# Antibody Fv variants against Hfq

An arginine in a loop of the RNA-binding protein Hfq was the hub of this binding site, contacted by both the heavy chain and the light chain of an antibody Fv. Around it lay prolines, a stretch of exposed β-sheet and several other charged side chains. All structures and binding outcomes described here came from computational prediction, and none was measured.

Target sequence: MSKGQTLQEPFLNALRKERIPVSIYLVNGIKLQGQIDSFDQFVVLLKNTVSQMVYKHAISTIVPSRPVKLAMPEDMQPED

Starting Fv: VH: QITLKESGPTLVKPTQTLTLTCTFSGFSVSSPDLYASWIRQPPGKALEWLASINAFDFKVYNPSLKSRLTVTKDTSKNQVVLTMTNMDPVDTATYYCARVSRDGLDYWGQGTLVTVSS VL: DIQMTQSPSSLSTSVGDRVTITCRASQDIDDDLAWYQQKPGKAPKLLIYDADKLQSGVASRFSGSGSGTDFTFTISSLQPEDVATYFCQQIWDHPFTFGQGTKLEIK

Computed backbone of the complex, before any changes:
């Protein structure tokens, strides 16, 4: 993130804590499916029947199976 | 109170394109929490998931029907729209829209029966 | 695609009886399973999410259990208003497939 508050860590942490299934689309078009077990600055550990280390630079999009609520400093995400 | 309502034709001829709209009330399709699905149910049969669209306009389709389906949002009318091409009598079903929450499909429209016959 | 095999396909029992319906996934889906009730001519109603959590406003006689591939839905004491068809759905991976349903009737 080049400006303002980073959203990556709150987003990934919410997915990890709530165990929301995700589809991870890689820049080469491959889709990986699982739950985020852990992550750090460079990688995401994706768990399904096996665990895979996925380098963040290889990720195009992370699509959760359900909405993810993020806590923001001023106004929270609107409730449905 | 959140409600969803499906609108569209109830009778379609084979090969025609079906367009259905899902109108949300009490909830904005522009919400960052938007996650909507289309599901159908042939008479007396199991539910079949068709497509979903989220707040960031990411769209997912049932692979067996992907070439025939398009899902979009119309924020000006607070609607989610499904288009299904090349309708066939086997596509006769009640079509539902539903909201996806953290808990699952927690709000459903009443459904609209679409009959495909020559 | 993840196949959801639900059994029995129909069940006839008496008011006050314990009802058990099972759902088996063709692969591990963790606890990402929901149970729905559908009465004739109506949309499905969400009862149980995450396999074992009761949706707000749903009677406590409904419950769910299981993880991985084998899941169970239970009505502890059947009431007349529980006559319906019950479906499981996996929300692990697309397409989000449903079980074929269990039609529940009272003798």
């Amino acid at each position: 993130m080049s400006k303002g508050q980073t959203l990556q860590e709150p987003f990934l942490n919410a997915l990890r804590k709530e165990r929301i299934p995700v589809s991870i689309y890689l820049v080469n078009g491959i889709k990986l499916q699982g739950q985020i077990d852990s992550f750090d600055q460079f990688v995401v550990l994706l768990k399904n029947t096996v665990s895979q280390m996925v380098y963040k630079h290889a990720i195009s999009t992370i699509v959760p199976s359900r909405p993810v609520k993020l806590a923001m400093p001023e106004d929270m995400q609107p409730e449905d | 109170q959140i409600t969803l309502k499906e609108s569209g034709p109830t009778l379609v001829k084979p090969t025609q394109t079906l367009t259905l709209t899902c109108t949300f009330s009490g909830f904005s399709v522009s919400s960052p929490d938007l996650y909507a699905s289309w599901i159908r149910q042939p008479p007396g049969k199991a539910l079949e998931w068709l497509a979903s669209i989220n707040a960031f306009d990411f769209k997912v389709y049932n692979p067996s029907l992907k070439s025939r389906l398009t899902v979009t949002k119309d924020t000006s009318k607070n609607q989610v729209v499904l288009t299904m091409t090349n309708m066939d009598p086997v596509d006769t079903a009640t079509y539902y829209c539903a909201r996806v929450s953290r808990d699952g499909l927690d709000y459903w429209g009443q459904g609209t029966l679409v009959t495909v016959s020559s | 695609d993840i196949q959801m095999t639900q059994s029995p396909s129909s069940l006839s029992t008496s008011v006050g009886d314990r009802v058990t319906i099972t759902c088996r996934a063709s692969q591990d889906i963790d606890d990402d399973l929901a149970w729905y009730q559908q009465k004739p001519g109506k949309a499905p109603k969400l009862l149980i999410y995450d396999a074992d959590k009761l949706q707000s406003g749903v009677a406590s006689r409904f419950s769910g259990s299981g993880s991985g591939t084998d899941f169970t839905f239970t009505i502890s004491s059947l009431q007349p208003e529980d006559v319906a068809t019950y479906f499981c759905q996996q929300i692990w991976d697309h397409p989000f497939t449903f079980g074929q349903g269990t039609k529940l009737e009272i003798k």

Residues are numbered sequentially along each chain, not by an antibody numbering scheme. Each mutant carried one swap and was compared with the current lead, meaning the best design up to that point.

## Contacts with the target's β-strands

Heavy-chain F58L gave a far poorer predicted binder than the starting Fv. In CDR-H2, the phenylalanine had rested against target Y25, T61 and V63. Leucine is also hydrophobic but lacks the broad, flat ring, and may have fitted this patch badly. The mutant could not be placed reliably on Hfq, so that explanation remained tentative.

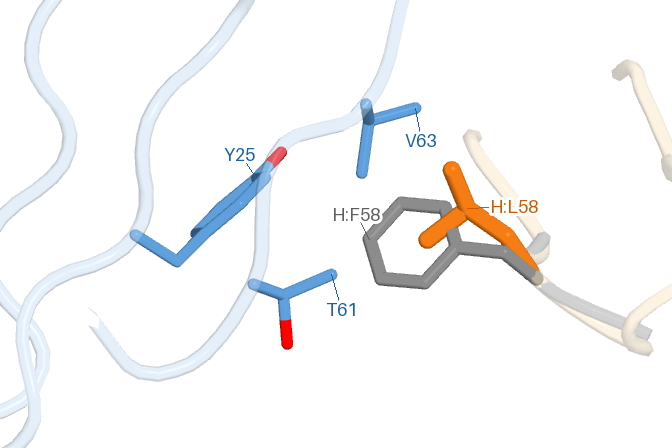
Heavy-chain F58L laid onto the earlier pose beside target Y25, T61 and V63, with the old side chain gray, the new one orange and target residues blue. Here and below, any dashes link polar atoms that lie close in one sampled model; the discussion ignores those that don't recur across predictions.

Light-chain D30Q was strongly disfavored by the calculation. The CDR-L1 aspartate had formed a hydrogen bond with target Q35, and the mutant had no dependable binding geometry. Glutamine can form hydrogen bonds too, which suggested that aspartate's shorter reach or its negative charge, near target R19, mattered.

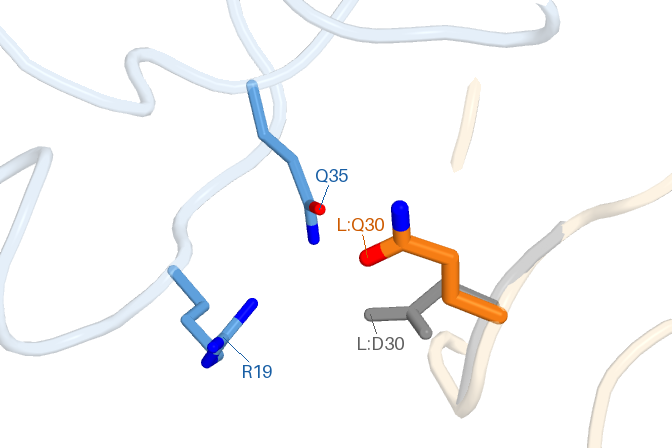
Light-chain D30Q superimposed on the earlier pose, with target R19 and Q35.

With heavy-chain N54L, the modelled interface improved greatly. The CDR-H2 asparagine had made no lasting contact, whereas leucine settled against target V63. Elsewhere, heavy-chain Y35 gained packing against target P64, and light-chain I91 against target R66. Covering an exposed valine with a nonpolar side chain probably helped seat the Fv. This mutant became the current lead, and L54 was carried forward.

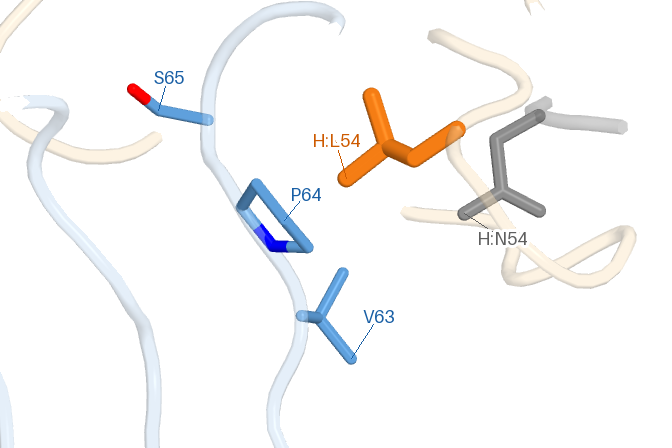
Heavy-chain N54L with target V63, P64 and S65.

Heavy-chain F58N was inferior by the score to the new lead. Phenylalanine now lay against target Y25 and V63, and asparagine kept only the V63 contact. A polar amide was plausibly a poor partner for this largely nonpolar surface.

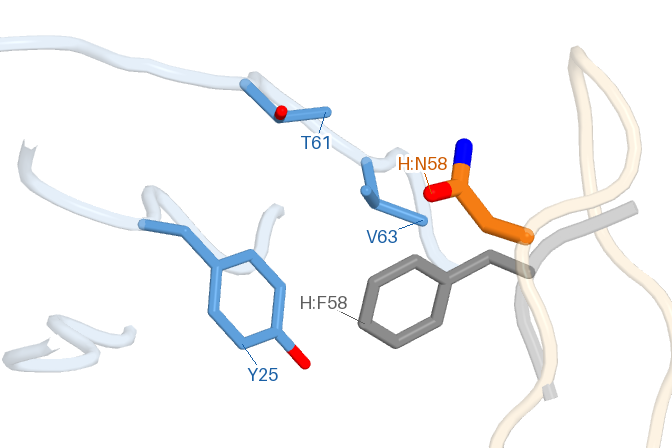
Heavy-chain F58N with target Y25, T61 and V63.

## Heavy-chain loops near target R66

The modelled interface deteriorated sharply with heavy-chain Y35V. This CDR-H1 tyrosine had stretched along target P64, S65, R66 and P67 and hydrogen-bonded to the P64 backbone. No trustworthy complex emerged with valine, which has no hydroxyl and was probably too short to cover the loop.

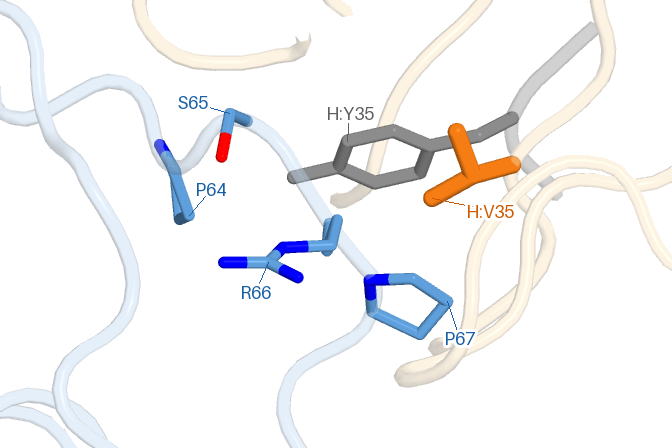
Heavy-chain Y35V beside target P64, S65, R66 and P67.

Heavy-chain G104D produced a much poorer predicted binder. The CDR-H3 glycine had no consistent contact with Hfq, and the mutant's position on the target was uncertain, so contacts did not explain the result. The loop may have needed glycine's backbone freedom, or lacked room for a charged side chain.

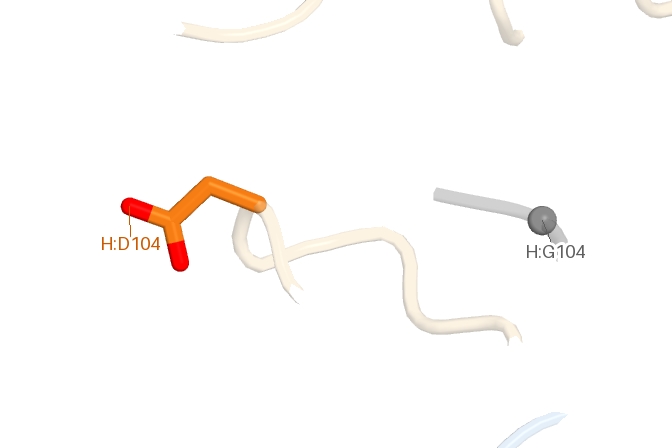
Heavy-chain G104D laid onto the earlier pose, with no target residue close enough to draw.

Heavy-chain D33N left the modelled interface about as good as before. The CDR-H1 aspartate had only grazed target P67, and asparagine brushed target P67 and V68. Charge seemed to matter little at this peripheral position, and the current lead kept its aspartate.

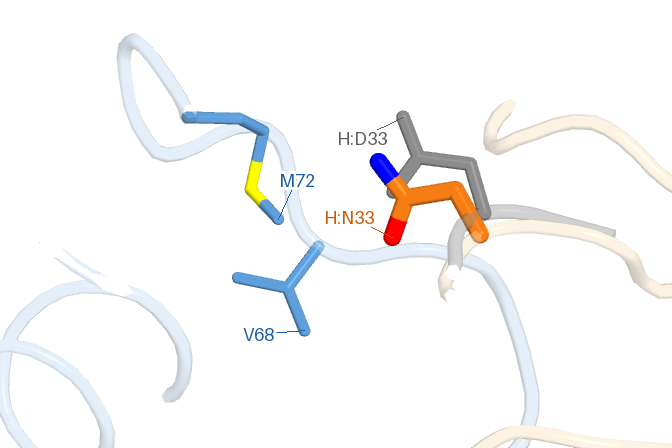
Heavy-chain D33N with target V68 and M72.

## Light-chain CDR-L3 and target K31

The calculation disfavored light-chain D93Y. Aspartate had formed a salt bridge with target K31 and leaned on target Q33. Tyrosine kept the Q33 contact and reached target P21, but gave up the salt bridge. Its neighbor, light-chain W92, lost a backbone hydrogen bond to target Q33 and its packing against target G34, while light-chain D32 no longer packed against P21. New contacts from heavy-chain F58 and light-chain W92 and F96, to target T61, S65 and R66 respectively, apparently did not make up the difference.

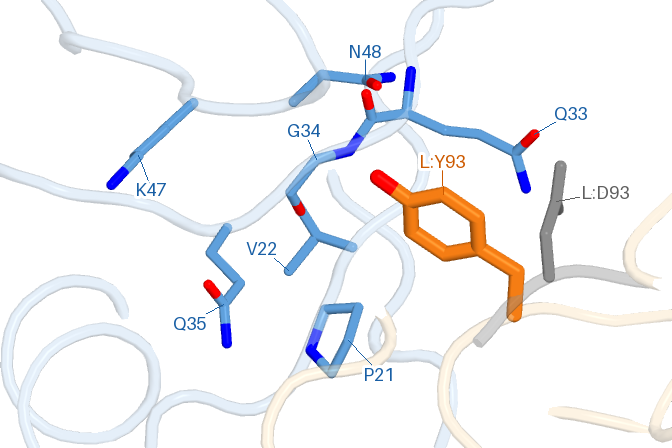
Light-chain D93Y among target residues including P21, Q33, G34 and Q35.

Light-chain H94L was a poorer predicted binder than the current lead. Histidine and leucine both made only glancing contact with target K31, so the local contacts offered no clear reason. Heavy-chain Y35 did lose its packing against target P64, which hinted at a small shift in how the Fv sat.

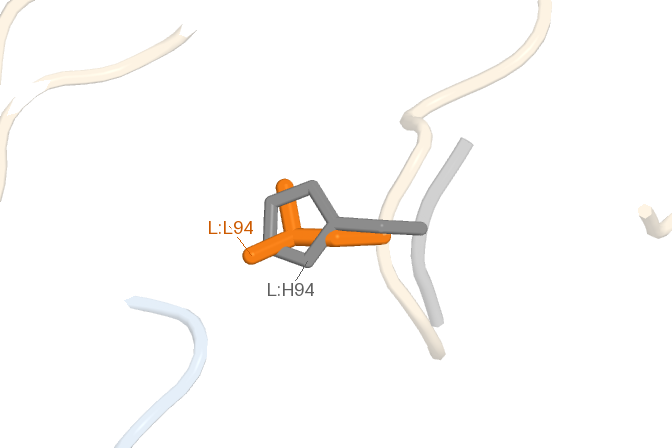
Light-chain H94L, with no target residue near enough to be shown.

## Heavy-chain CDR-H3 and CDR-H2

Heavy-chain S101A was neither favored nor disfavored by the calculation, and was not retained. Serine and alanine each just skimmed target R66 and P67, suggesting that the hydroxyl contributed little.

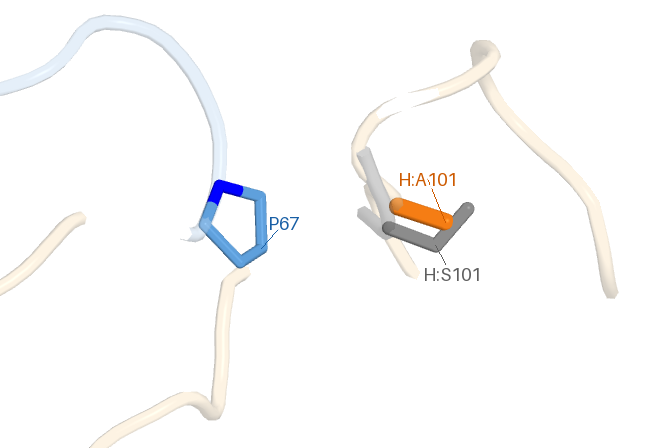
Heavy-chain S101A next to target P67.

At the same position, heavy-chain S101K was far inferior by the score. Where serine had sat lightly beside target R66 and P67, lysine left the complex without a reliable arrangement. Given that alanine was tolerated, the likely problem was lysine's length, its positive charge near target R66, or both.

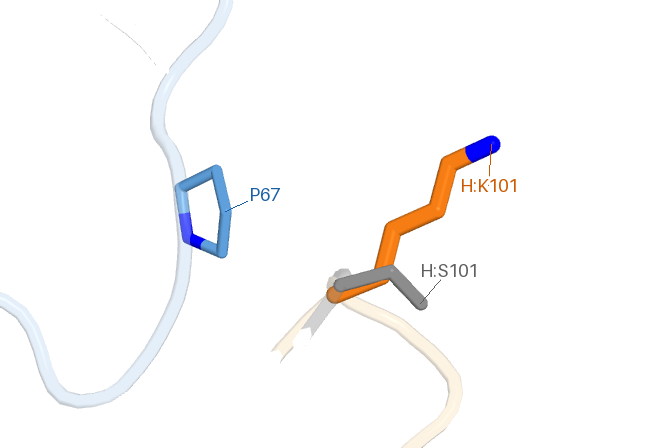
Heavy-chain S101K next to target P67.

Heavy-chain F58T came out about level with the current lead as a predicted binder, and phenylalanine stayed. Threonine kept the contact with target V63 and lost the one with target Y25, just as asparagine had. An aromatic ring was therefore not essential in this background, and the contacts alone did not separate the two swaps. Threonine's branched, methyl-bearing side chain may have suited the valine better than an amide did. The leucine swap had been made before heavy-chain L54 was present, so it was not directly comparable.

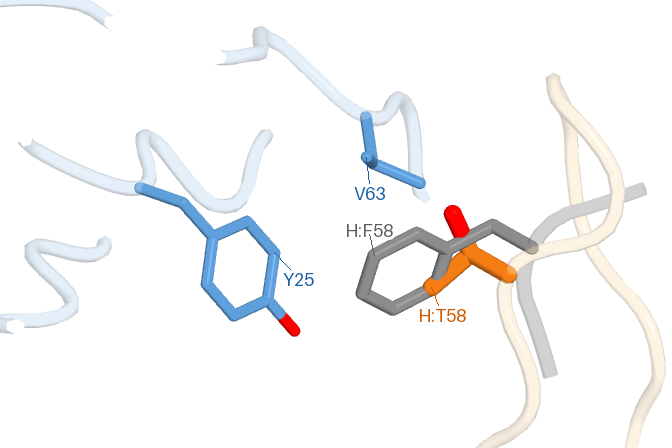
Heavy-chain F58T with target Y25 and V63.

Heavy-chain V100Y made the modelled interface deteriorate severely. In the current lead, valine lay at the fringe of target S65, R66 and P67, and tyrosine only grazed P67. Nearby, heavy-chain R102 lost its hydrogen bond to the target E18 backbone, its packing against target I20 and its closeness to target R66. The bulky ring probably displaced CDR-H3 without adding a useful contact of its own.

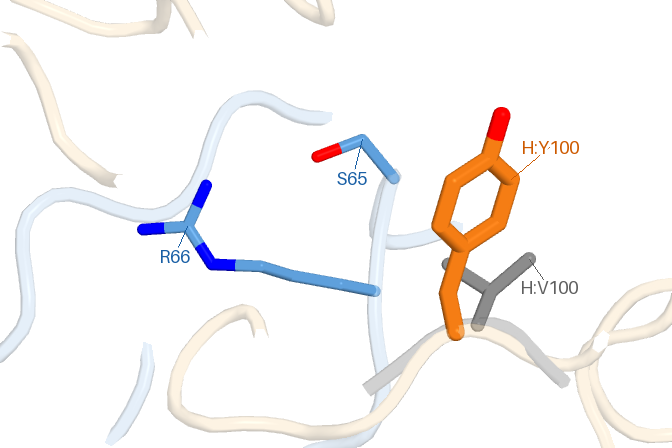
Heavy-chain V100Y with target S65 and R66.

By the score, heavy-chain R102Y was inferior. Arginine had held target E18 through a salt bridge and a hydrogen bond to its backbone, while lying against target I20. Tyrosine preserved only the backbone hydrogen bond to target R66. Removing a positive charge from beside that arginine apparently did not repay the lost interactions.

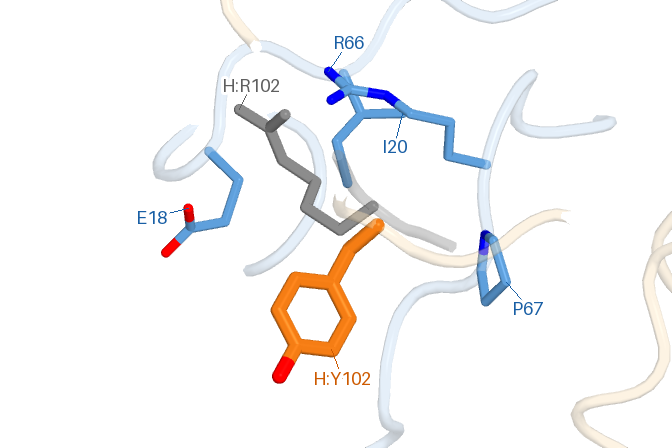
Heavy-chain R102Y with target E18, I20, R66 and P67.

## Light-chain CDR-L1 near target P21 and R66

Light-chain D32G made essentially no difference to predicted binding, and the current lead was unchanged. Aspartate had packed against target P21 and formed a salt bridge with target R66, whereas glycine scarcely reached R66. The bridge seemed to offer little net benefit, perhaps because light-chain D50 also paired with that arginine.

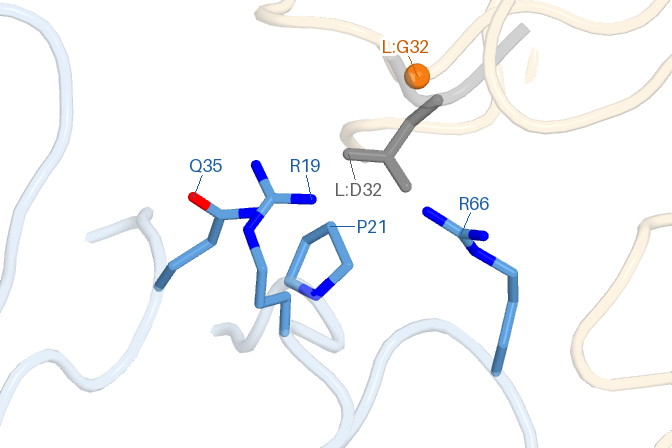
Light-chain D32G with target R19, P21, Q35 and R66.

Light-chain D32A was favored by the calculation and became the current lead. Alanine also gave up the salt bridge, touching target P21 and R66 only lightly, and light-chain H94 gained a hydrogen bond to target K31. One reading that fitted both swaps was that shedding a partly buried carboxylate offset the lost bridge, while alanine added a methyl group and backbone stiffness that glycine lacked.

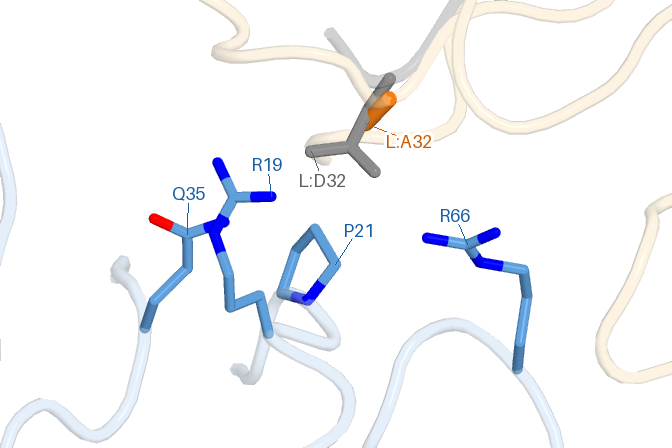
Light-chain D32A with target R19, P21, Q35 and R66.

## The interface as a whole

The best design overall was heavy-chain N54L + light-chain D32A. It was a far better predicted binder than the starting Fv, and its interface was modelled with confidence.

Final Fv: VH: QITLKESGPTLVKPTQTLTLTCTFSGFSVSSPDLYASWIRQPPGKALEWLASILAFDFKVYNPSLKSRLTVTKDTSKNQVVLTMTNMDPVDTATYYCARVSRDGLDYWGQGTLVTVSS VL: DIQMTQSPSSLSTSVGDRVTITCRASQDIDDALAWYQQKPGKAPKLLIYDADKLQSGVASRFSGSGSGTDFTFTISSLQPEDVATYFCQQIWDHPFTFGQGTKLEIK

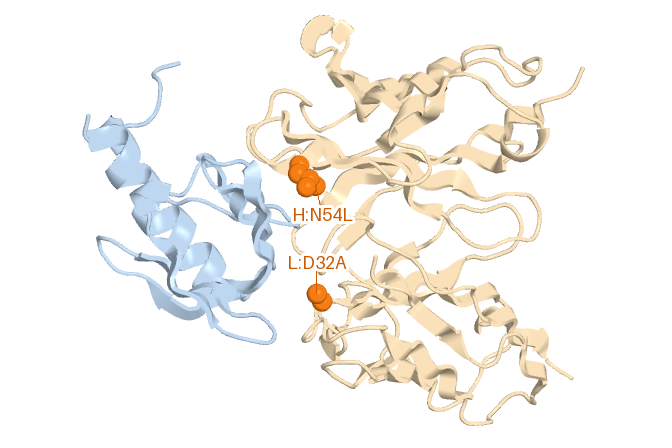
The whole final complex, with Hfq pale blue, the Fv pale orange and the side chains of heavy-chain N54L + light-chain D32A as orange spheres.

On the heavy chain, the predictions favored a tyrosine at 35 to cover the target's P64–P67 loop, an arginine at 102 to engage target E18 and I20, and a nonpolar leucine at 54 against target V63. With that leucine present, phenylalanine or threonine served at heavy-chain 58. Heavy-chain F56 also met target F11 in the final model, but was never varied.

On the light chain, they favored aspartates at 30 and 93, the first facing target R19 and Q35 and the second target K31, along with alanine at 32 and histidine over leucine at 94. Other light-chain contacts went untested: W92 spread over target P21 and Q33–Q35, I91 and F96 met the target's R66 loop, and D31 and D50 paired with target R19 and R66 respectively.

The calculation argued against shrinking heavy-chain Y35, and against a bulky ring at heavy-chain 100, lysine at 101 or aspartate at 104, even though those CDR-H3 positions hardly touched Hfq. Overall, it favored nonpolar cover for target V63, compact residues around the CDR-H3 arginine, and complementary charges for target E18, R19 and K31, with no need for a second acidic partner at target R66.